Student: The target is a bacterial helix-turn-helix domain protein, and the binder is the paired variable domains of an antibody. Here are the sequences.
Target: MQYKDENSLHLRKKLGLLIKNIREQKIGLSGNRLANEYGINDSNLGKIERAEIDCKFVTFWKIAEALGLKPSEFVKLLEEELGDDFKLIDE
Starting design, heavy and light chains: VH: EVQLEESGPELVKPGASVKISCKASGYTNLEYAINWLRQKPGQGLEWIGWVNPEMTLKNEKFKDKATLTADTSSSIVYMHLSSLTSDDNAVYFCTRNEEEPMFAYWGEGTLLTVSS VL: DILMTQTPLSLPVSLGDQASISCRSSQSVKFKKIFDALEWYLQKPGQSPTLLIYKASNRFSGVPDRFSGSGSGTDFTLKISRVEAEDLGVYYCFQRRSLSFTFGAGTKLEVK

The two are predicted to dock like this:
């Protein structure tokens, strides 16, 4: 359990980069425009992209839909970025 | 001015692998994603994926066929194609996004021929 | 995948004519109330494709104003008000709404 903050930070960083890059390189919207149009808190989206806060599950679902993804596709992309060896919980 | 220089034509045997390059000049970094597309003889266009220094995104169809990497220091993007068959015969284009995501700048294409 | 259907597949014209090319998507390519993720490309013989239109109706820099895009949701049209010889080639519509981007099969614009 001593390293859950480090593993959690790694997960948050990969999620943030995934969101930012799909938003910028696939869609072409500012964080504020995407947040406003999909009912996501502006400040929280920015913080999630910068890995400054945890993404709540409802917010995660909203972000997936805003990016034009099913939540399952969004998780699959995140798993691919983390790699097969990633474990959130140390064994 | 932005230019994309692709590596030259490749003639390879079935089962081999190949690495195609795309050098971006006129701009310093790979912050705008580089896309790869292919066009089989006499056919239309297919998107393979994009890459920048932070992540890659691939068309699921090419998940096991293509690996995309970026070398920021040289401003070169690579596409590695594995387990080649005649179905992979095509011209492979690299393109770069603008500030908006779009295929704004195109390489001249790399012809890949997989001989039987 | 979103299927992009172009009509016609071949469009013979006389120079100076107006040309109209249709693109229909199997699902909406609209991002909510923001824009349509639809683009048009021209590939001249022996050349790489070039971008004409993005977000359904925005002309890319340097594209002549005789090109115009219109439509929304699932139905889109590219119009060329006065066809010039340099406009001949294959036109592709393209969507980036879904995770897997897809092109139409192309429309060949050629002289009668």
């Amino acid at each position: 359990m001593q390293y859950k903050d480090e593993n959690s930070l790694h997960l948050r960083k990969k999620l943030g980069l995934l969101i930012k890059n799909i938003r910028e390189q696939k869609i072409g919207l500012s964080g504020n425009r995407l947040a406003n149009e999909y009912g996501i808190n502006d400040s929280n989206l920015g913080k999630i992209e910068r890995a400054e806060i945890d993404c709540k599950f409802v917010t995660f679902w909203k972000i997936a839909e805003a990016l034009g993804l099913k939540p399952s596709e969004f998780v699959k992309l995140l798993e691919e970025e983390l790699g097969d060896d990633f474990k959130l919980i140390d064994e | 001015e932005v230019q994309l220089e692709e590596s030259g034509p490749e003639l390879v045997k079935p089962g081999a692998s190949v690495k195609i390059s795309c050098k971006a000049s006129g701009y310093t970094n790979l912050e705008y994603a580089i896309n790869w597309l292919r066009q089989k003889p006499g056919q239309g266009l297919e998107w393979i994926g994009w890459v920048n220094p932070e992540m890659t995104l691939k068309n699921e169809k090419f998940k096991d066929k293509a690996t995309l990497t970026a070398d920021t220091s040289s401003s070169i993007v690579y596409m590695h194609l594995s387990s080649l068959t005649s179905d992979d015969n095509a011209v492979y284009f690299c393109t770069r996004n603008e500030e908006e995501p779009m295929f704004a700048y195109w390489g001249e294409g790399t012809l890949l021929t997989v001989s039987s | 995948d979103i299927l992009m259907t172009q009509t016609p597949l071949s469009l013979p014209v006389s120079l100076g004519d107006q040309a109209s090319i249709s693109c229909r998507s199997s699902q909406s390519v609209k991002f909510k109330k923001i824009f349509d993720a639809l683009e048009w490309y021209l590939q001249k013989p022996g050349q790489s494709p070039t971008l004409l239109i993005y977000k359904a109706s925005n002309r890319f820099s340097g594209v002549p104003d005789r090109f115009s895009g219109s439509g929304s949701g699932t139905d889109f049209t590219l119009k060329i008000s006065r066809v010039e010889a340099e406009d001949l080639g294959v036109y592709y519509c393209f969507q980036r709404r879904s995770l897997s981007f897809t092109f139409g099969a192309g429309t060949k614009l050629e002289v009668k």
How does the starting design sit?

Tutor: No laboratory test stands behind any of this: the structures and the binding effects alike are computed. I number residues sequentially along each chain.

The modelled antibody straddles a target loop, residues 28 to 30, and the helices around it. On the heavy chain, CDR-H2 covers one helix: Trp50 and Met55 rest on target Asn21, Asn52 hydrogen-bonds to it, and Glu54 forms a salt bridge with target Lys20. In CDR-H3, Asn97 hydrogen-bonds to target Gln25, and Pro101 lies along target residues 25 to 28. On the light chain, CDR-L1 places Phe31 against target Ile27, Ile34 against target Leu29, and Lys32 beside target Tyr38. In CDR-L3, the backbones of Arg96 and Arg97 hydrogen-bond to target Lys26, while Leu99 touches target Leu69.

Student: Take light-chain Lys33 to Arg, in CDR-L1. What does that mutation do?

Tutor: Computed binding stays level, so the starting design remains the current lead. Lys33 has no lasting contact with the target, and Arg33 only grazes target Glu37. Both side chains are positive, so little changes in character.

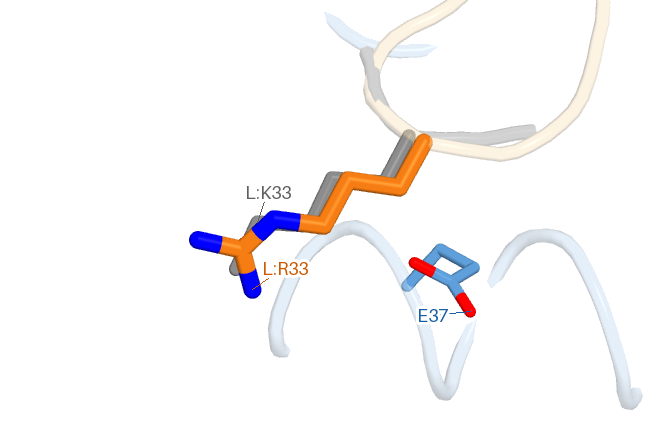
Light-chain Lys33 to Arg near target Glu37, with the old side chain in gray, the new one in orange and the target in blue. These views use one predicted model apiece and draw its polar contacts as dashes; the text counts only contacts that most of the models share.

Student: The next round combines three mutations: heavy-chain Pro101 to Ile, light-chain Phe31 to Lys and light-chain Leu99 to Gly. How does the set fare?

Tutor: It ranks far lower, and the lead is unchanged. Pro101 spans target residues 25 to 28, Phe31 covers target Ile27, and Leu99 covers target Leu69. With all three replaced, the model cannot place the complex reliably, so there are no new contacts to interpret. Losing greasy surface at light-chain 31 and 99 may contribute, but the round cannot say which mutation matters.

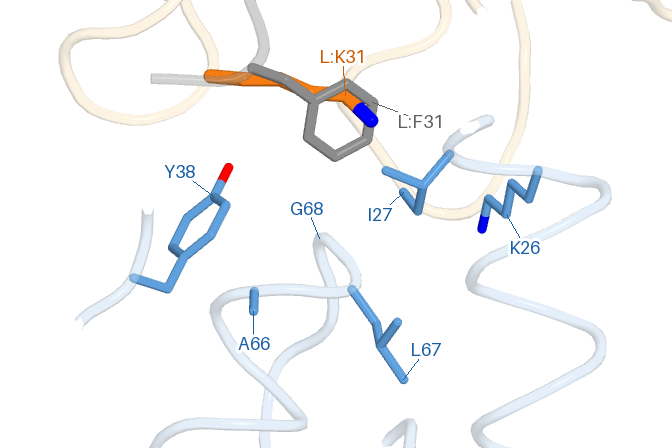
Light-chain Phe31 to Lys, with target Lys26, Ile27, Tyr38, Ala66, Leu67 and Gly68.

Student: What about light-chain Lys32 to Arg, alone on the starting design?

Tutor: There is no real predicted change, and the lead stands. Lys32 touches target Tyr38 and hydrogen-bonds to the backbone of target Glu37. Arg32 keeps the tyrosine but bonds to the backbone of target Glu65 instead. One polar contact seems to replace another.

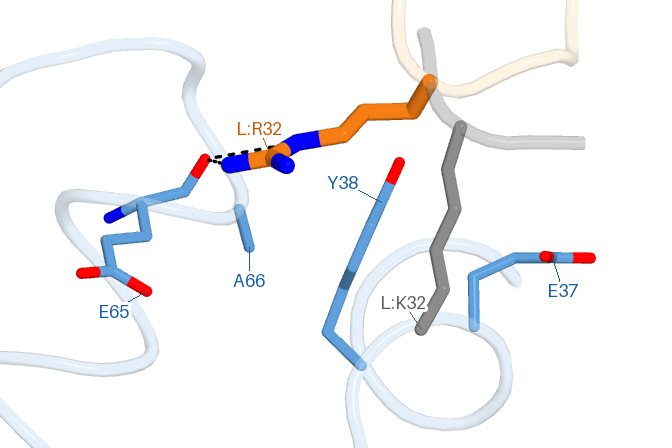
Light-chain Lys32 to Arg, with target Glu37, Tyr38, Glu65 and Ala66.

Student: And heavy-chain Glu54 to Asp, in CDR-H2?

Tutor: It ranks about even with the lead, which is kept. Glu54 reaches target Leu17, Lys20 and Asn21. The shorter Asp54 holds only Asn21, giving up the salt bridge with Lys20. Elsewhere, heavy-chain Lys63 gains a salt bridge with target Glu80 and light-chain Leu99 reaches target Glu73, which may offset the loss.

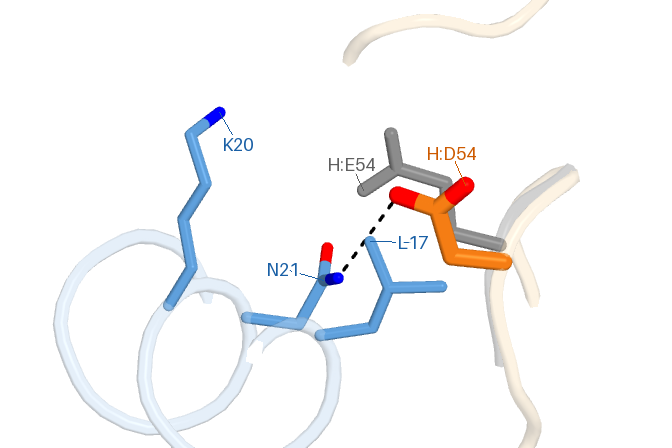
Heavy-chain Glu54 to Asp, with target Leu17, Lys20 and Asn21.

Student: Now three CDR-L1 mutations together: light-chain Phe31 to Tyr, Lys32 to Arg and Ile34 to Leu. What is the prediction?

Tutor: The trio is predicted to improve binding, and it becomes the current lead. Tyr31 still covers target Ile27, as Phe31 does, and adds a hydrogen bond to target Lys26. Arg32 keeps Lys32's contacts with target Glu37 and Tyr38 and adds a salt bridge with Glu37. Leu34 stays on target Leu29 and Glu37 but leaves target Arg33. The added polar contacts probably help, though the gain belongs to the set: Arg32 alone makes no difference on the starting design.

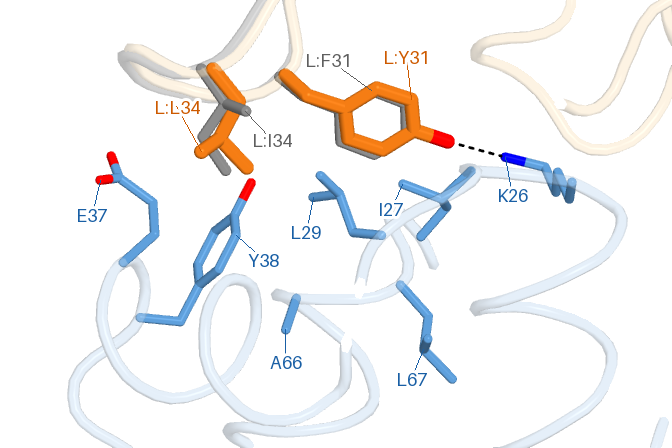
Light-chain Phe31 to Tyr and Ile34 to Leu, with target Lys26, Ile27, Leu29, Glu37, Tyr38, Ala66 and Leu67.

Student: With that as the lead, what does heavy-chain Glu54 to Asp do?

Tutor: Computed binding again holds steady, and the lead is not replaced. Glu54 has its salt bridge with target Lys20, a contact with target Leu17 and a hydrogen bond to target Asn21. Asp54 loses the first and keeps the other two. Either acid appears to be tolerated here, so that salt bridge does not seem decisive.

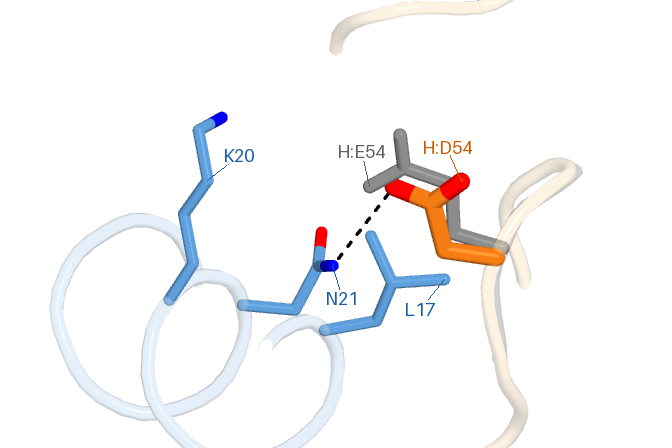
Heavy-chain Glu54 to Asp on the newer lead, with target Leu17, Lys20 and Asn21.

Student: Suppose light-chain Tyr31 becomes Gln. It is still polar, but has no ring.

Tutor: That is a predicted loss, and Tyr31 stays. Gln31 still touches target Ile27 and picks up hydrogen bonds to target Tyr38 and the backbone of target Ala66, but it lacks Tyr31's bond to target Lys26. Light-chain Arg97 also loses its bond to the backbone of target Gly68. The new hydrogen bonds apparently do not make up for the missing aromatic ring.

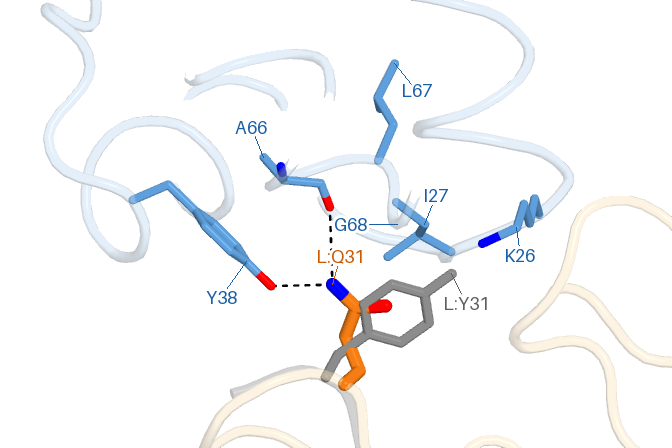
Light-chain Tyr31 to Gln, with target Lys26, Ile27, Tyr38, Ala66, Leu67 and Gly68.

Student: And light-chain Tyr31 to Arg?

Tutor: Computed binding goes down sharply, so the lead is untouched. Arg31 keeps target Ile27 and bonds to the backbone of target Ala66, but where Tyr31 hydrogen-bonds to target Lys26, Arg31 sets a second positive charge close to it. That repulsion is the likely problem.

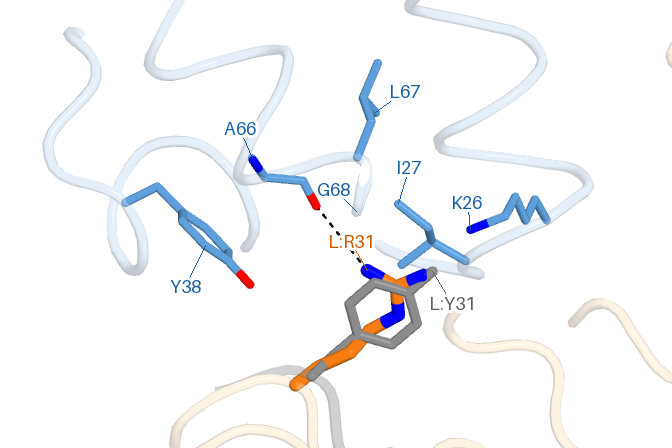
Light-chain Tyr31 to Arg, with target Lys26, Ile27, Tyr38, Ala66, Leu67 and Gly68.

Student: Another round of three: heavy-chain Glu100 to Lys, light-chain Tyr31 to Ile and light-chain Ser98 to Ala. Where does it land?

Tutor: It ranks lower, and the lead carries on. Heavy-chain residue 100 has no lasting target contact before or after. Ile31 only brushes target Ile27, Leu29 and Tyr38, without the bond to target Lys26. Ala98, where Ser98 merely grazes Lys26, now hydrogen-bonds to it through its backbone. The weakened contact at 31 is a plausible cause, but this round cannot isolate it.

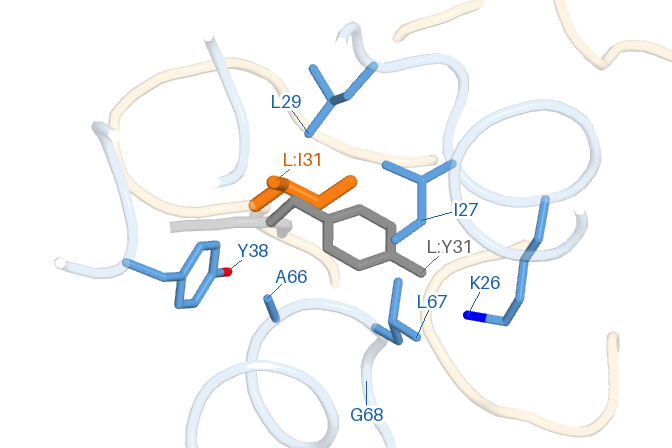
Light-chain Tyr31 to Ile within the three-mutation round, with target Lys26, Ile27, Leu29, Tyr38, Ala66, Leu67 and Gly68.

Student: What of heavy-chain Asn97 to Pro with light-chain Arg32 to Pro and Arg96 to Glu?

Tutor: The combination is predicted to impair binding, and the lead remains. Asn97 hydrogen-bonds to target Gln25, whereas Pro97 just grazes it. Arg32 has a salt bridge with target Glu37; Pro32 has only a backbone hydrogen bond to target Tyr38. Glu96 keeps the backbone bond to target Lys26 that Arg96 makes. Proline's side chain cannot replace the lost polar contacts, which may explain the drop, but the three effects are not separated.

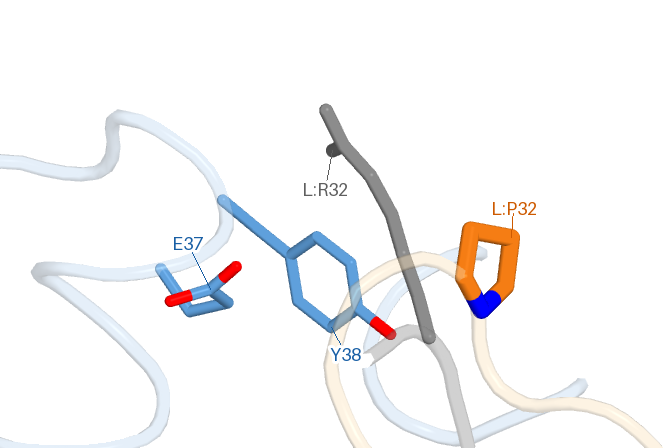
Light-chain Arg32 to Pro, with target Glu37 and Tyr38.

Student: How does light-chain Leu34 to Gln do?

Tutor: It comes out roughly equal, so Leu34 is retained. Leu34 touches target Leu29 and Glu37. Gln34 stays on Leu29, leaves Glu37, and gains contact and a hydrogen bond with target Arg33. The polar gain may balance the lost greasy surface.

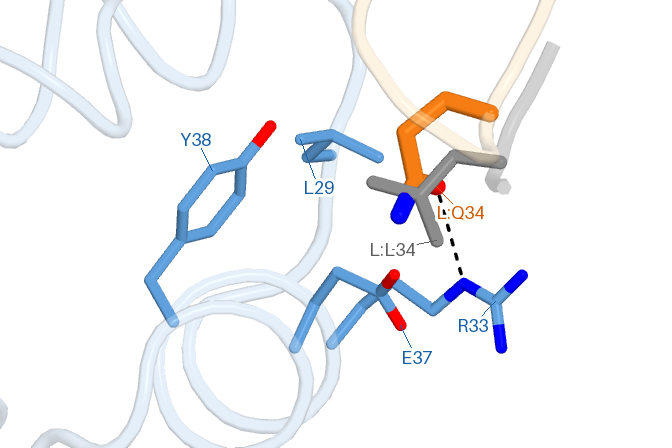
Light-chain Leu34 to Gln, with target Leu29, Arg33, Glu37 and Tyr38.

Student: Can we see light-chain Tyr31 to Ile by itself?

Tutor: Yes, and alone it ranks lower than the lead, which stays. Ile31 still rests on target Ile27, but it cannot make Tyr31's hydrogen bond to target Lys26. Several CDR-L3 contacts also shift. A greasy side chain without a polar group seems insufficient here.

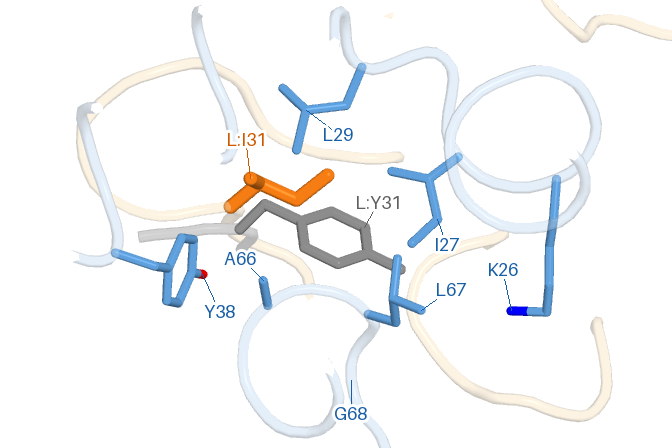
Light-chain Tyr31 to Ile as a single mutation, with target Lys26, Ile27, Leu29, Tyr38, Ala66, Leu67 and Gly68.

Student: Next, heavy-chain Asn52 to Asp and Met55 to Phe, plus light-chain Tyr31 to Phe?

Tutor: Computed binding falls a long way, and the lead holds. Asp52 keeps Asn52's hydrogen bond to target Asn21. Phe55 keeps Met55's contacts with target Leu18 and Asn21 and adds target Glu81. Phe31 stays on target Ile27 and spreads to Leu67 and Gly68, but loses the bond to target Lys26. Heavy-chain Glu54, Asn97 and Pro101 lose contacts too. Those losses fit the direction, but the contacts do not fully account for so large a fall or assign it to one mutation.

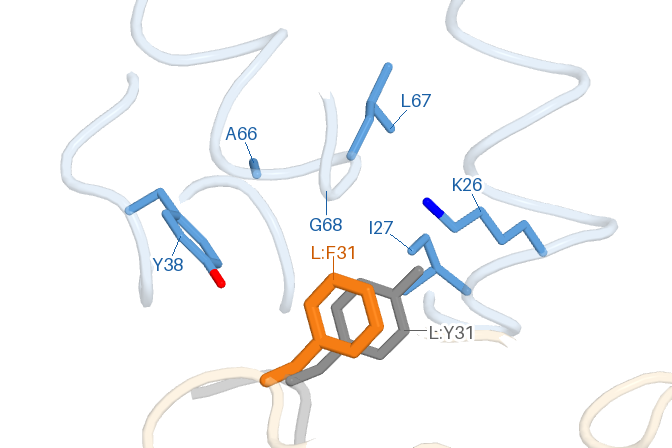
Light-chain Tyr31 to Phe, with target Lys26, Ile27, Tyr38, Ala66, Leu67 and Gly68.

Student: And light-chain Tyr31 to Asn?

Tutor: A predicted loss, with no change of lead. Tyr31 covers target Ile27 and bonds to target Lys26; Asn31 only skims Ile27 and Tyr38. It is probably too small to fill the space.

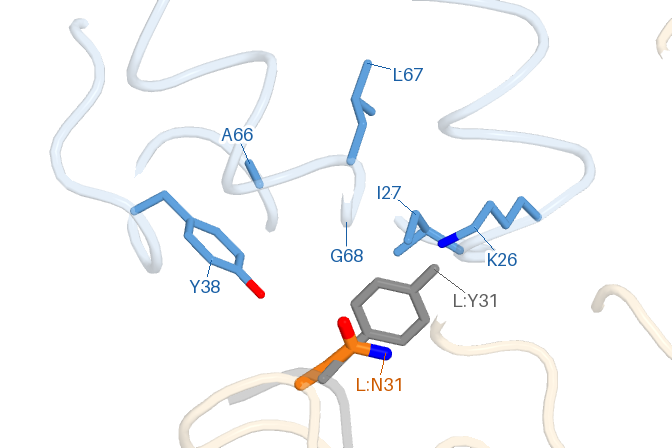
Light-chain Tyr31 to Asn, with target Lys26, Ile27, Tyr38, Ala66, Leu67 and Gly68.

Student: Light-chain Tyr31 to Asp would put a negative charge near target Lys26. Does that matter?

Tutor: The mutation still ranks lower, and the lead keeps Tyr31. Asp31 makes only faint contact with target Lys26, Ile27 and Tyr38, in place of Tyr31's hydrogen bond and firm contact. Light-chain Arg32 also loses its salt bridge with target Glu37. Opposite charge alone apparently does not replace the larger aromatic side chain.

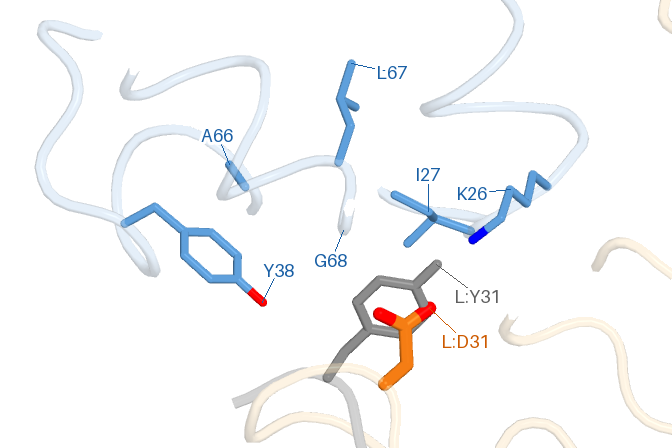
Light-chain Tyr31 to Asp, with target Lys26, Ile27, Tyr38, Ala66, Leu67 and Gly68.

Student: What does light-chain Ser98 to Lys do, in CDR-L3?

Tutor: Nothing much: computed binding is about the same, and the lead stays. Ser98 grazes target Lys26, and Lys98 grazes both Lys26 and Gly68. Arg96 and Arg97 each lose a hydrogen bond nearby, while Leu99 moves from target Glu73 to Lys26. The contacts do not show clearly why these changes cancel.

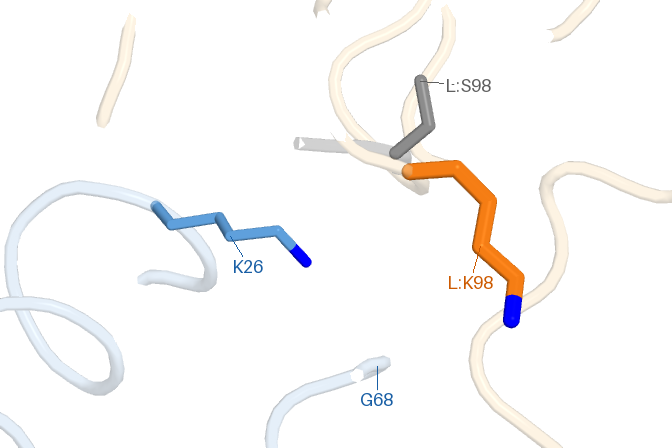
Light-chain Ser98 to Lys, with target Lys26 and Gly68.

Student: And heavy-chain Tyr32 to Phe, in CDR-H1?

Tutor: It ranks level with the lead, which is kept. Tyr32 and Phe32 both touch target Gln25 only lightly, so removing the hydroxyl probably costs little.

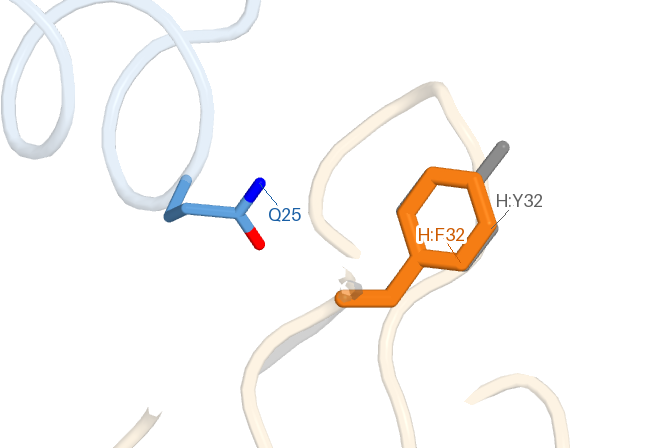
Heavy-chain Tyr32 to Phe, with target Gln25.

Student: Consider heavy-chain Glu99 to Phe, in CDR-H3. An acid becomes a large aromatic.

Tutor: Computed binding goes up, and this becomes the current lead. Glu99 barely meets target Glu24, another acid. Phe99 instead lies against target Gly28 and Leu29, where a greasy ring likely suits the surface better. Light-chain Tyr31 also reaches target Gly68, and light-chain Lys55 bonds to the backbone of target Ile27. There is a cost: Asn97 loses its bond to the backbone of target Gln25, and Pro101 gives up its contacts with Gln25 and Lys26.

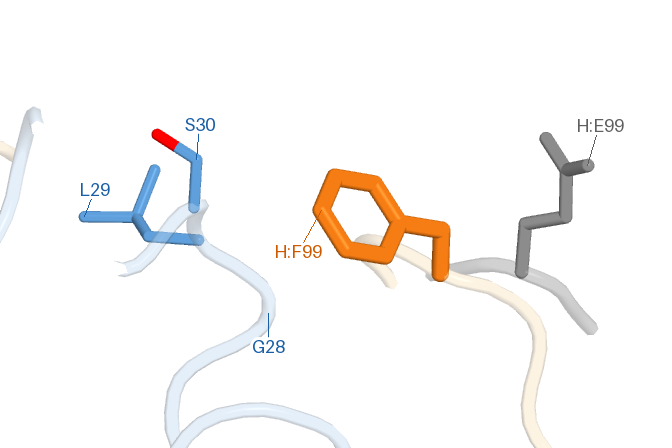
Heavy-chain Glu99 to Phe, with target Gly28, Leu29 and Ser30.

Student: So which design is best overall?

Tutor: This one, with heavy-chain Phe99 and light-chain Tyr31, Arg32 and Leu34. It ranks far higher than the starting design, and its modelled interface is confident, though whether it really binds is unknown.
Final design, heavy and light chains: VH: EVQLEESGPELVKPGASVKISCKASGYTNLEYAINWLRQKPGQGLEWIGWVNPEMTLKNEKFKDKATLTADTSSSIVYMHLSSLTSDDNAVYFCTRNEFEPMFAYWGEGTLLTVSS VL: DILMTQTPLSLPVSLGDQASISCRSSQSVKYRKLFDALEWYLQKPGQSPTLLIYKASNRFSGVPDRFSGSGSGTDFTLKISRVEAEDLGVYYCFQRRSLSFTFGAGTKLEVK

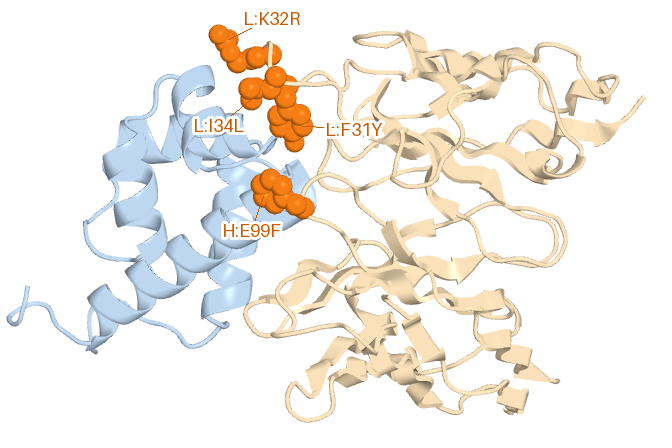
The whole final complex, with the target in pale blue, the binder in pale orange and the side chains that differ from the start as orange spheres.

Student: What does this target want from a binder?

Tutor: The predictions favor a tyrosine at light-chain 31, where a ring covers target Ile27 and a polar group meets target Lys26. Gln, Asn, Asp, Ile and Arg each rank lower there on their own, with Arg worst, so avoid adding positive charge beside Lys26. Phe31 is less certain, because it is compared with Tyr31 only alongside other mutations.

At heavy-chain 99, they favor a large greasy side chain against target Gly28 and Leu29 over an acid near target Glu24, although Phe is the only replacement tried.

Light-chain 32 suits a positive side chain near target Glu37 and Tyr38. Lys and Arg rank alike on the starting design, and proline appears only in a combination that loses. Light-chain 34 accepts Leu or Gln against target Leu29. Heavy-chain 54 accepts either acid near target Asn21.

The rest of the interface calls for polar side chains at heavy-chain 52 and 97, facing target Asn21 and Gln25, and greasy ones at heavy-chain 55 and light-chain 99. Be wary of changing several of these at once: such rounds often lose, and they do not reveal which mutation is responsible.